# An antibody Fv against a Bacillales DUF370 protein

The starting design is an antibody Fv whose heavy chain (HC) and light chain (LC) both meet the target, a DUF370 domain-containing protein from Bacillales. Every structure and effect here comes from computational prediction, with no binding measured.

Target: MYVHLGEDTLVRAIEIIAILDKETVKSSQYMQELLEKKDKDIIPLTKGTFKSIVITENAVYYSPLASGTLKKRSTKPVLQEL

Starting design: VH: QVQLLESGAELARPGASVKLSCKASGYNFTVGWIQWVRQRPGQGLEWIGAINPSRGSTRYSQKFKGKATLTADTSSSTASMQLSSLASEDSAVYYCARFGIGDDYWGQGTSVTVSS VL: DIQMTQSPSSLSASLGGKVTITCKANQDINGRVAWYQHKPGKGPRLLIYYAVLLHSGISSRFSGSGSGRDYSFSISNLEPEDAATYYCLQTYSSSYTFGGGTKLEIK

Folding the sequences together gives this model.
């Protein structure tokens, strides 16, 4: 199953560690430390302000989509058929 | 609304110490880092260091180790910087700030003048 | 501490024009670059973070790009209020480093 993060970017749902809204990150020391890991790529999916942050093992995505939208997409069990 | 209110201007003699304060309001002071930055007359910005108020951990630029000492008091939501062994090159405007992912809050700046 | 070499140190440009400022780190900093505007008598103002993300409320005339060690910042359609000194800041290491600054004059 894939989750669309915006700007034609797909991530496998199983690779997602966390989906956070901007305000949750600002209020949590633990989440800020998680985001500042040097080995993660920063992948902006907007040139303006972002609404949500998606953390995977190797990357942090800054998405224009609301975290609730992405969480709903990531919890639907759908097998991708090729 | 987030506010960082810095202490007033300081006039000091060479060799003295001063303590600058930065009182935070409008957010949870125990989350994140307070940064300290200076600008000498006619010079660029210099990052001095940062403190995490909840853990008491500090980070310093190599240049300011031994010069600056950062502390924080969570009960008063106040970060402080002590500058020791002042010299004329320490005359500057000193800022406290909270910046990082999507944050940009700065104090108004504190002028420190070291008289000759 | 990581060194940030910012160029040019000063620059003059016309209204409606475009300028580009560069910063080079002495090691790979993986996109951890911010760009600040600083005017006399005011605190610095964040424009761009993580090399490319626009801070809330900042005009899209400001933009950033780059990767690895090499980063660029541009202002398009220059306005009189863009006269300021601009700084890059690396946020990769635990001790941050400003670039030397670029003074922009609007003629």

Numbering runs sequentially along each chain, without an antibody numbering scheme. Binder residues carry HC or LC, and unprefixed residues belong to the target.

HC V31 rests on S27 and S28, the HC G32 backbone hydrogen-bonds to Q29, HC R55 forms a salt bridge with E33, and HC I101 lies against L35. LC N30 and LC R32 hydrogen-bond to the backbone between K37 and K40, while LC Y92 leans on K38. LC Y49, LC Y50, LC V52 and LC L53 together cover I42, P44, F50 and Y62.

Each candidate is built from the running best and compared with it.

## Loops of both chains

Problem: What happens on changing L to S at position 53 of LC, in CDR-L2?

Solution: The change is predicted to diminish binding. Leucine covers P44 and Y62, whereas the serine candidate has no reliable modelled placement. A small polar side chain probably leaves these rings poorly covered. Leucine stays.

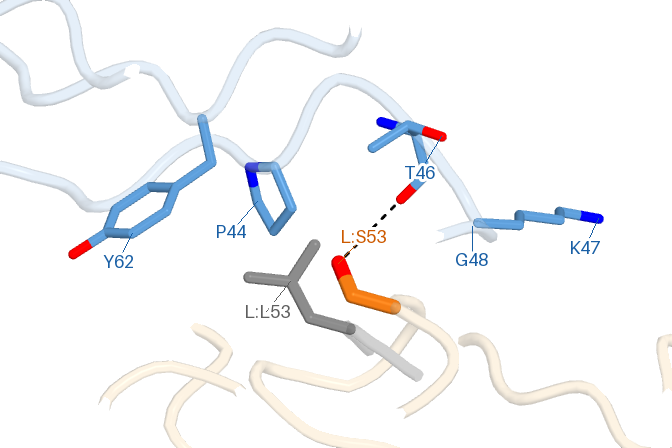
LC L to S at position 53 near P44 and Y62, with the old side chain gray, the new one orange and target residues blue. Throughout, dashed lines are the polar contacts of just the one model drawn; only those that persist from model to model count as bonds in the text.

Problem: How does G to S at position 32 of HC, in CDR-H1, fare?

Solution: Predicted affinity is about the same. The backbone hydrogen bond to Q29 disappears and serine only grazes Q32, while LC Y92 gains a backbone hydrogen bond to K38. The loss and gain may offset each other. Glycine is kept.

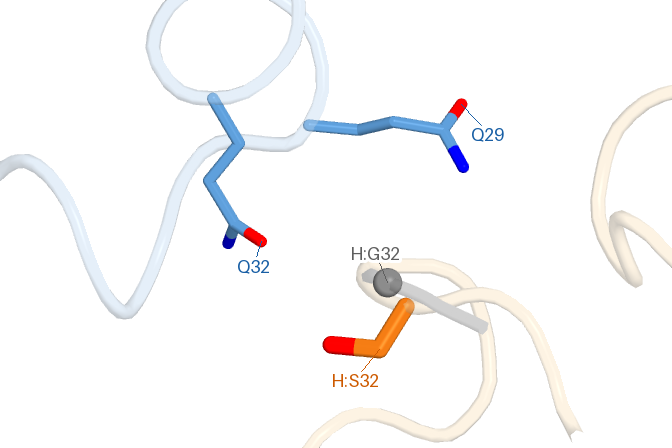
HC G to S at position 32, with Q29 and Q32.

Problem: What does S to L at position 94 of LC, in CDR-L3, do?

Solution: It is predicted to be harmless, without helping. Serine only brushes K38, and leucine makes no lasting contact, so its larger nonpolar surface apparently finds nothing to cover. The running best stands.

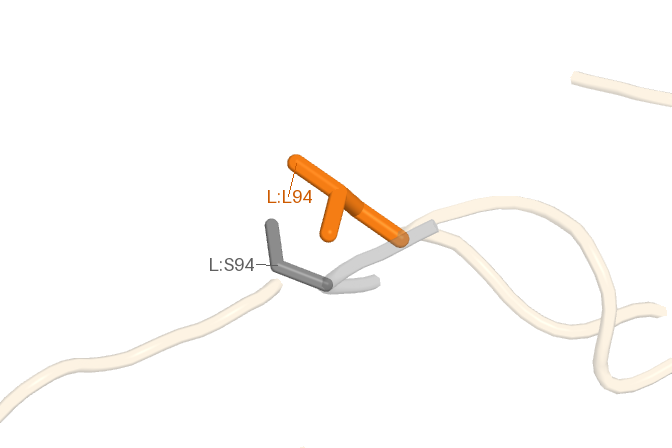
LC S to L at position 94, with no target residue close enough to draw.

Problem: What follows from R to M at position 32 of LC, in CDR-L1?

Solution: This is predicted to destabilize the complex severely. Arginine hydrogen-bonds to the backbone of K37 and K40 and lies against K38 and I42. With methionine, the binder's position becomes uncertain. Methionine is long and flexible too, but cannot donate side-chain hydrogen bonds, which suggests that arginine's polar tip is an anchor. Arginine stays.

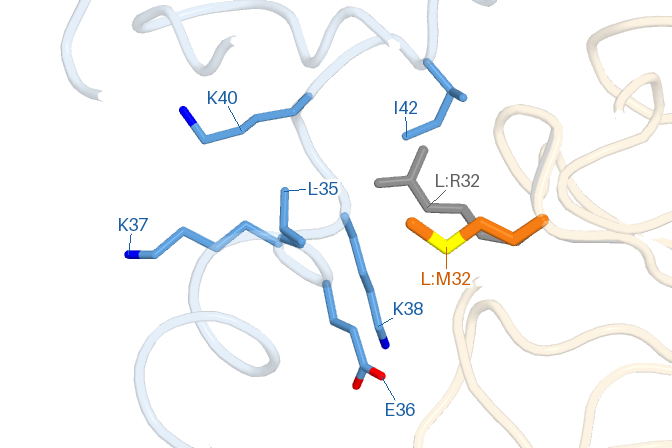
LC R to M at position 32, overlaid on the earlier pose, with K37, K38, K40 and I42.

## The nonpolar surface around F50 and Y62

Problem: How does I to V at position 101 of HC, in CDR-H3, compare?

Solution: The two perform about equally in silico. Isoleucine touches L35, while the shorter valine settles against V25 and F50. This region seems to offer either branched side chain nonpolar partners. Isoleucine is retained.

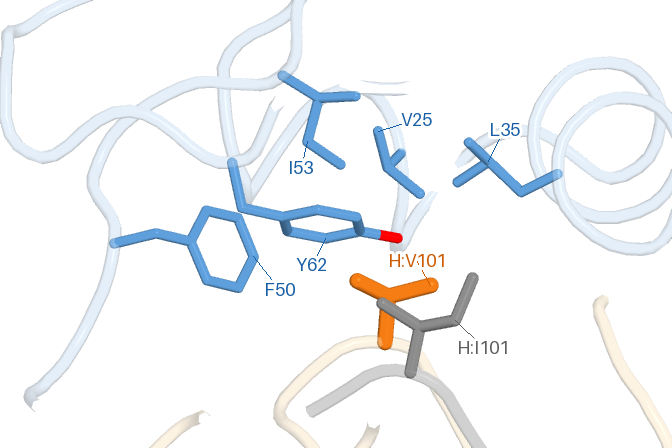
HC I to V at position 101, with V25, L35 and F50.

Problem: What about L to T at position 53 of LC?

Solution: Predicted affinity decreases sharply. Leucine's packing against P44 and Y62 gives way to a complex that cannot be placed with confidence. Like serine, threonine is probably too short and polar here, though the contacts do not explain why it does worse. Leucine remains.

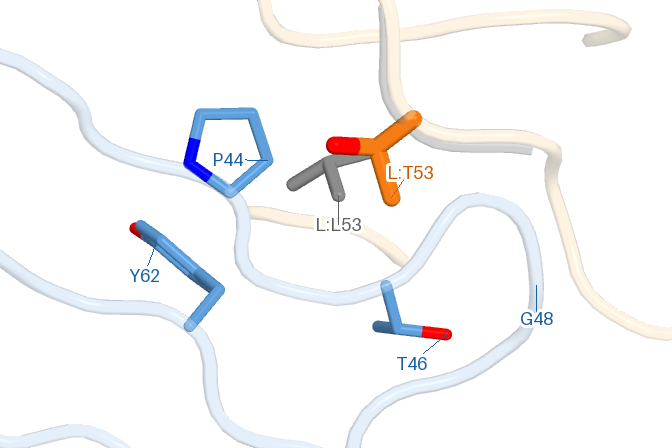
LC L to T at position 53, overlaid on the earlier pose, with P44 and Y62.

Problem: What is the effect of Y to Q at position 50 of LC, in CDR-L2?

Solution: Predicted binding hardly moves. Tyrosine lies against I42 and Y62, and glutamine keeps only the I42 contact. An aromatic ring appears dispensable in this design, but the change is not adopted.

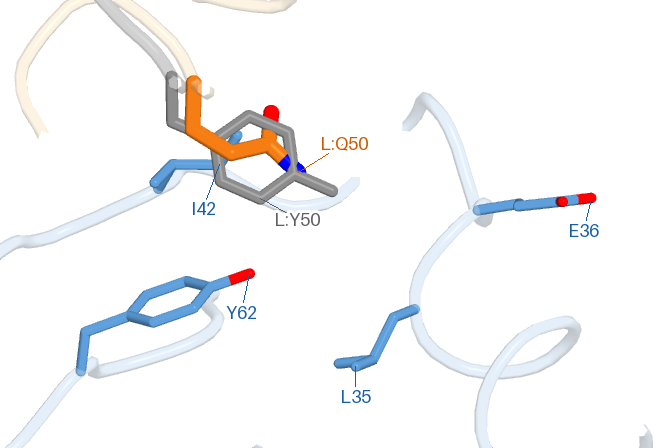
LC Y to Q at position 50, with I42 and Y62.

Problem: How do L to F at position 53 and S to E at position 94, both in LC, fare together?

Solution: The pair is predicted to be neutral. Phenylalanine covers P44 and Y62 as leucine does, consistent with a need for nonpolar bulk. Glutamate, like serine, scarcely reaches K38, and LC Y92 gains a backbone hydrogen bond to that lysine. Neither change is kept.

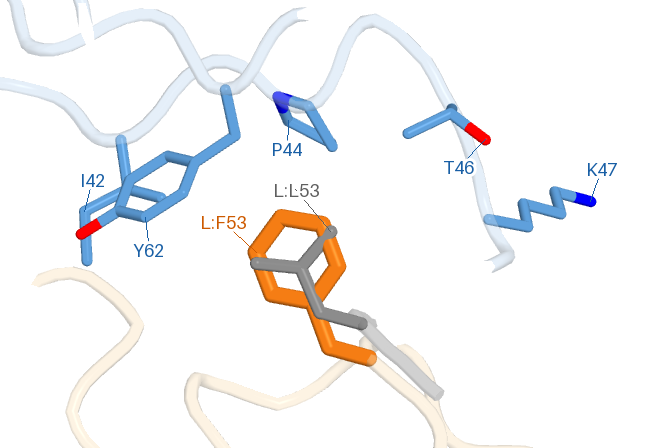
LC L to F at position 53, with P44 and Y62.

## The LC loops and the target's lysines

Problem: What does N to H at position 30 of LC, in CDR-L1, do?

Solution: It leaves predicted affinity roughly level. Asparagine's hydrogen bonds to the backbone of K38 and K40 are lost, and histidine only skims D41 and I42. A new backbone hydrogen bond from LC Y92 to K38 may compensate. Asparagine stays.

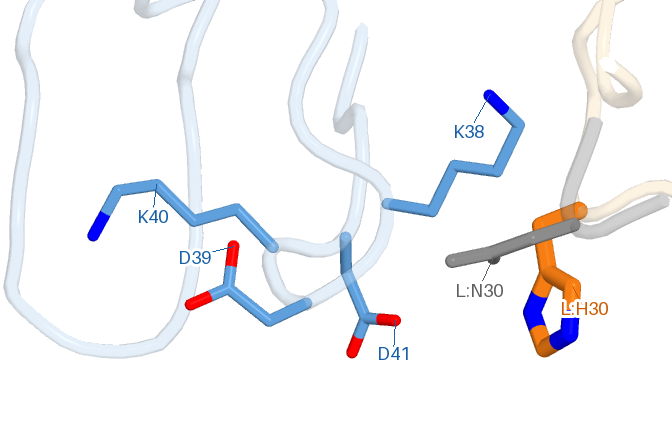
LC N to H at position 30, with K38, K40 and D41.

Problem: What results from L to R at position 54 and S to L at position 93, both in LC?

Solution: Together they are predicted to be harmless but no improvement. In CDR-L2, leucine grazes the loop from K47 to T49, while arginine hydrogen-bonds to the K47 backbone. Position 93 stays at the fringe of K38. The added bonds may do little more than replace bonds to water. The running best is unchanged.

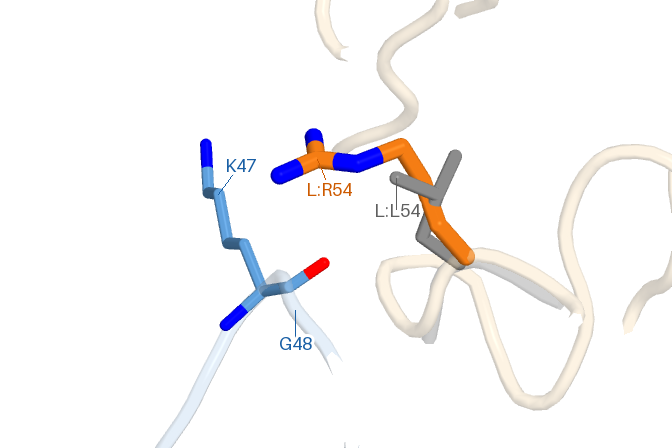
LC L to R at position 54, with K47 and G48.

Problem: How does Y to E at position 92 of LC, in CDR-L3, fare?

Solution: The change is predicted to boost binding. Tyrosine leans on K38, whereas glutamate forms a salt bridge with K40, despite the like charge of D39 nearby. LC R32 trades its bond to the K37 backbone for a backbone bond and a salt bridge with D39. HC I101 gains contact with Q32, and HC G32 loses its bond to Q29. The new charge pairs plausibly outweigh the repulsion. This candidate becomes the running best.

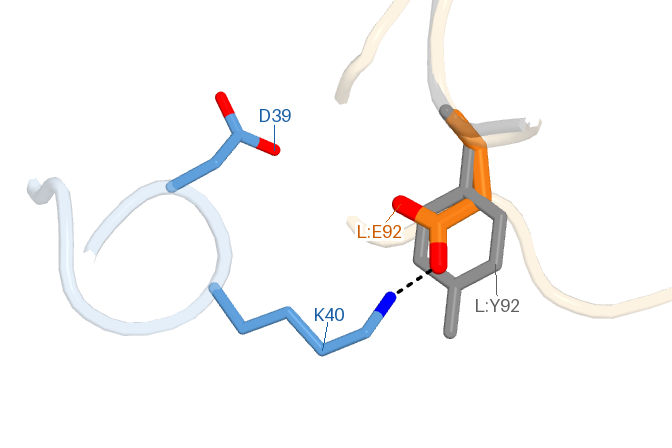
LC Y to E at position 92, with the old binder overlaid on the new pose beside D39 and K40.

## CDR-H1 and CDR-H3

Problem: What happens with V to L at position 31 of HC, in CDR-H1?

Solution: Predicted affinity increases. Both side chains rest on S27, Q29 and Q32, so no new partner explains the gain. The longer leucine may simply fit this helical surface more closely. It is carried forward.

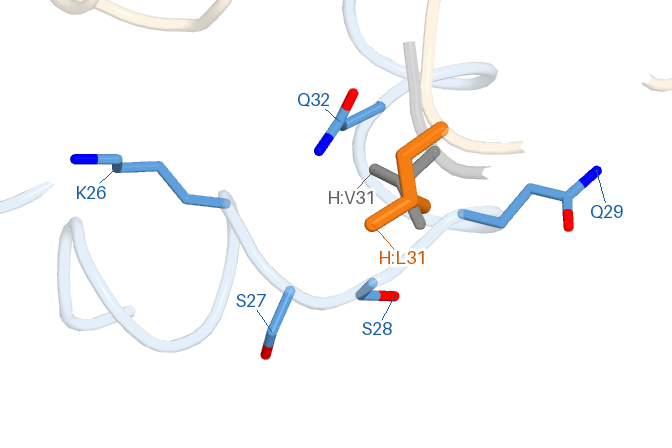
HC V to L at position 31, with S27, Q29 and Q32.

Problem: What does D to E at position 104 of HC, in CDR-H3, do?

Solution: It is predicted to stabilize the complex. Neither acid stays in touch with the target, so any effect is probably indirect, perhaps through the loop's shape. HC I101 moves from F50 to V25 and L35, and the HC G32 backbone gains a hydrogen bond to Q32. Glutamate joins the running best.

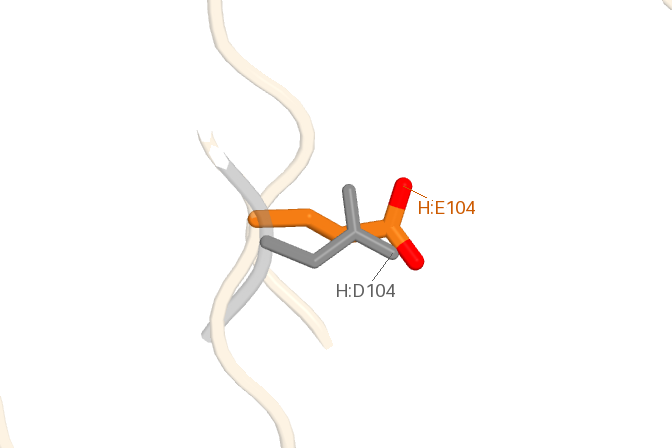
HC D to E at position 104, with no target residue close enough to draw.

Problem: How do F to W at position 99 and G to N at position 100, both in HC, compare with the running best?

Solution: This candidate outperforms it in silico. Glycine has no lasting target contact, but asparagine lies against K26 and hydrogen-bonds to its backbone and to Q32. Neither aromatic residue at position 99 holds a target contact. HC I101 returns from V25 to F50 and HC R55 gains packing against E33, while HC R59 loses a salt bridge with E36. Asparagine's amide suits these polar partners, but its contribution cannot be separated from tryptophan's. Both are carried forward.

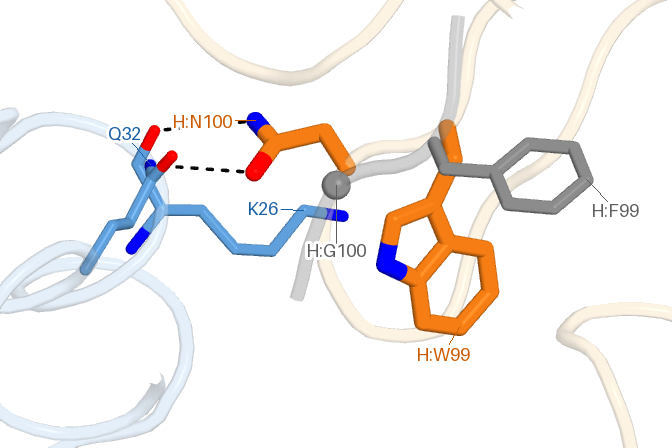
HC F to W at position 99 and G to N at position 100, with K26 and Q32.

## The helical face and neighbouring strands

Problem: What comes of L to Q at position 31 of HC together with Y to F at position 50 of LC?

Solution: The combination is predicted to be harmful. Leucine now spans S27, S28 and Q29, while glutamine touches only S27. LC Y50 now hydrogen-bonds to D39, and phenylalanine, lacking the hydroxyl, loses D39 but keeps I42 and Y62. Bonds from HC G32 to Q32 and from LC N30 to K40 also go, although HC R55 gains polar contacts with Q29 and E33. Either change could be responsible, and neither is kept.

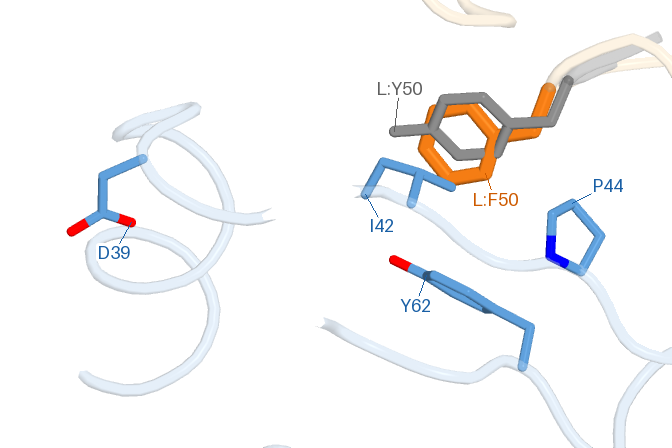
LC Y to F at position 50, with D39, I42 and Y62.

Problem: What about L to V at position 31 of HC with V to R at position 52 of LC?

Solution: The candidate underperforms in silico. At HC position 31, valine keeps S27 but loses S28 and Q29. At LC position 52, arginine keeps P44, gives up K47, and adds a hydrogen bond to the P44 backbone and a salt bridge with E7. The earlier comparison of valine and leucine makes the HC change a likely contributor, while arginine's own effect is unresolved. The running best stands.

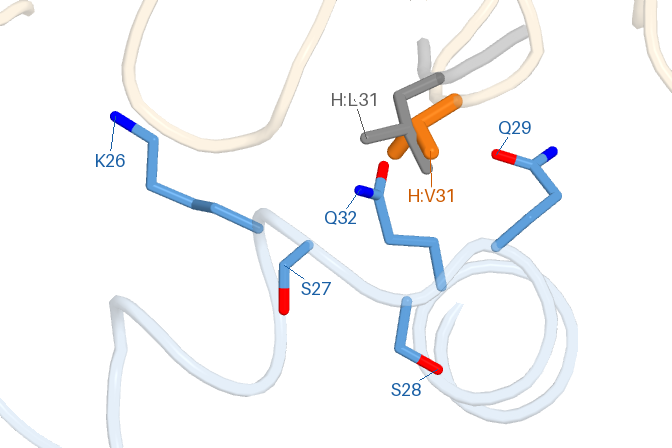
HC L to V at position 31, with S27, S28 and Q29.

Problem: How does R to N at position 55 of HC, in CDR-H2, fare?

Solution: Predicted affinity is essentially unchanged. Arginine lies against E33 and pairs with E36, whereas asparagine only brushes E33. Hydrogen bonds from HC T30 to Q29 and from HC G32 to Q32 vanish too. The contacts do not explain why these losses cost so little. Arginine is retained.

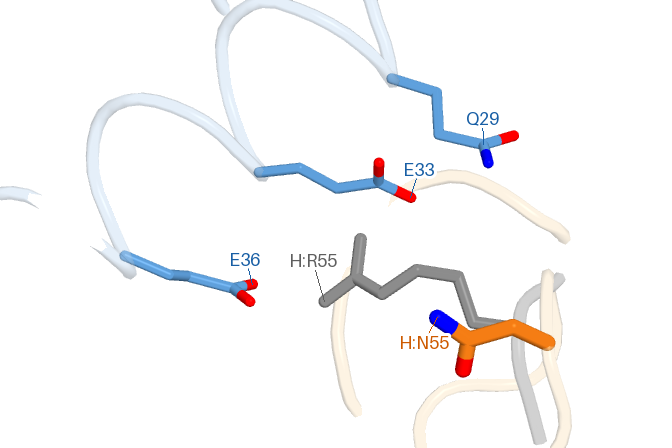
HC R to N at position 55, with Q29, E33 and E36.

## What this target wants from a binder

The best design carries Y to E at position 92 of LC and, in HC, V to L at position 31, F to W at position 99, G to N at position 100 and D to E at position 104. It far outperforms the start in silico, and its interface is modelled with confidence.

Best design: VH: QVQLLESGAELARPGASVKLSCKASGYNFTLGWIQWVRQRPGQGLEWIGAINPSRGSTRYSQKFKGKATLTADTSSSTASMQLSSLASEDSAVYYCARWNIGDEYWGQGTSVTVSS VL: DIQMTQSPSSLSASLGGKVTITCKANQDINGRVAWYQHKPGKGPRLLIYYAVLLHSGISSRFSGSGSGRDYSFSISNLEPEDAATYYCLQTESSSYTFGGGTKLEIK

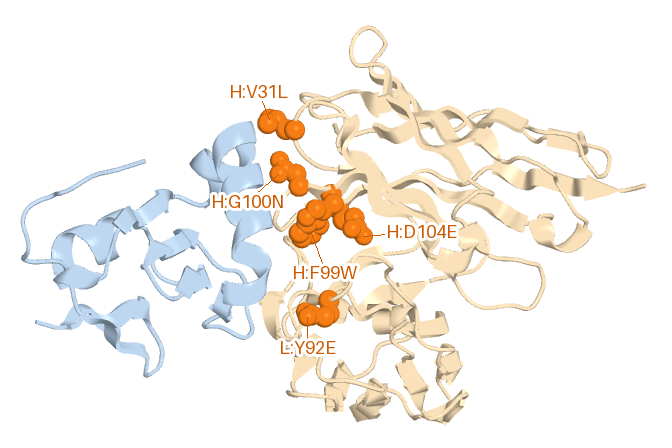
The whole final complex, with the target pale blue, the binder pale orange and side chains that differ from the start as orange spheres.

On the LC side, the predictions favor arginine at position 32, which ends up holding D39 and the I42 backbone, and glutamate at position 92 opposite K40. They also favor a large nonpolar side chain, leucine or phenylalanine, at position 53 over P44.

On the HC side, they favor leucine at position 31 along S27 to Q29, and tryptophan at 99 together with asparagine at 100, which bridges K26 and Q32. Glutamate at 104 is predicted to help indirectly, and either isoleucine or valine suits the nonpolar surface facing 101. HC W33 also hydrogen-bonds to E36 and HC D103 pairs with K26, though neither is tested.

The substitutions tried at LC positions 30, 54, 93 and 94 and HC positions 32 and 55 make little predicted difference. The predictions argue most clearly against removing the polar tip of LC R32 or placing a small polar residue at LC position 53, and more tentatively against replacing HC L31 with something shorter or more polar.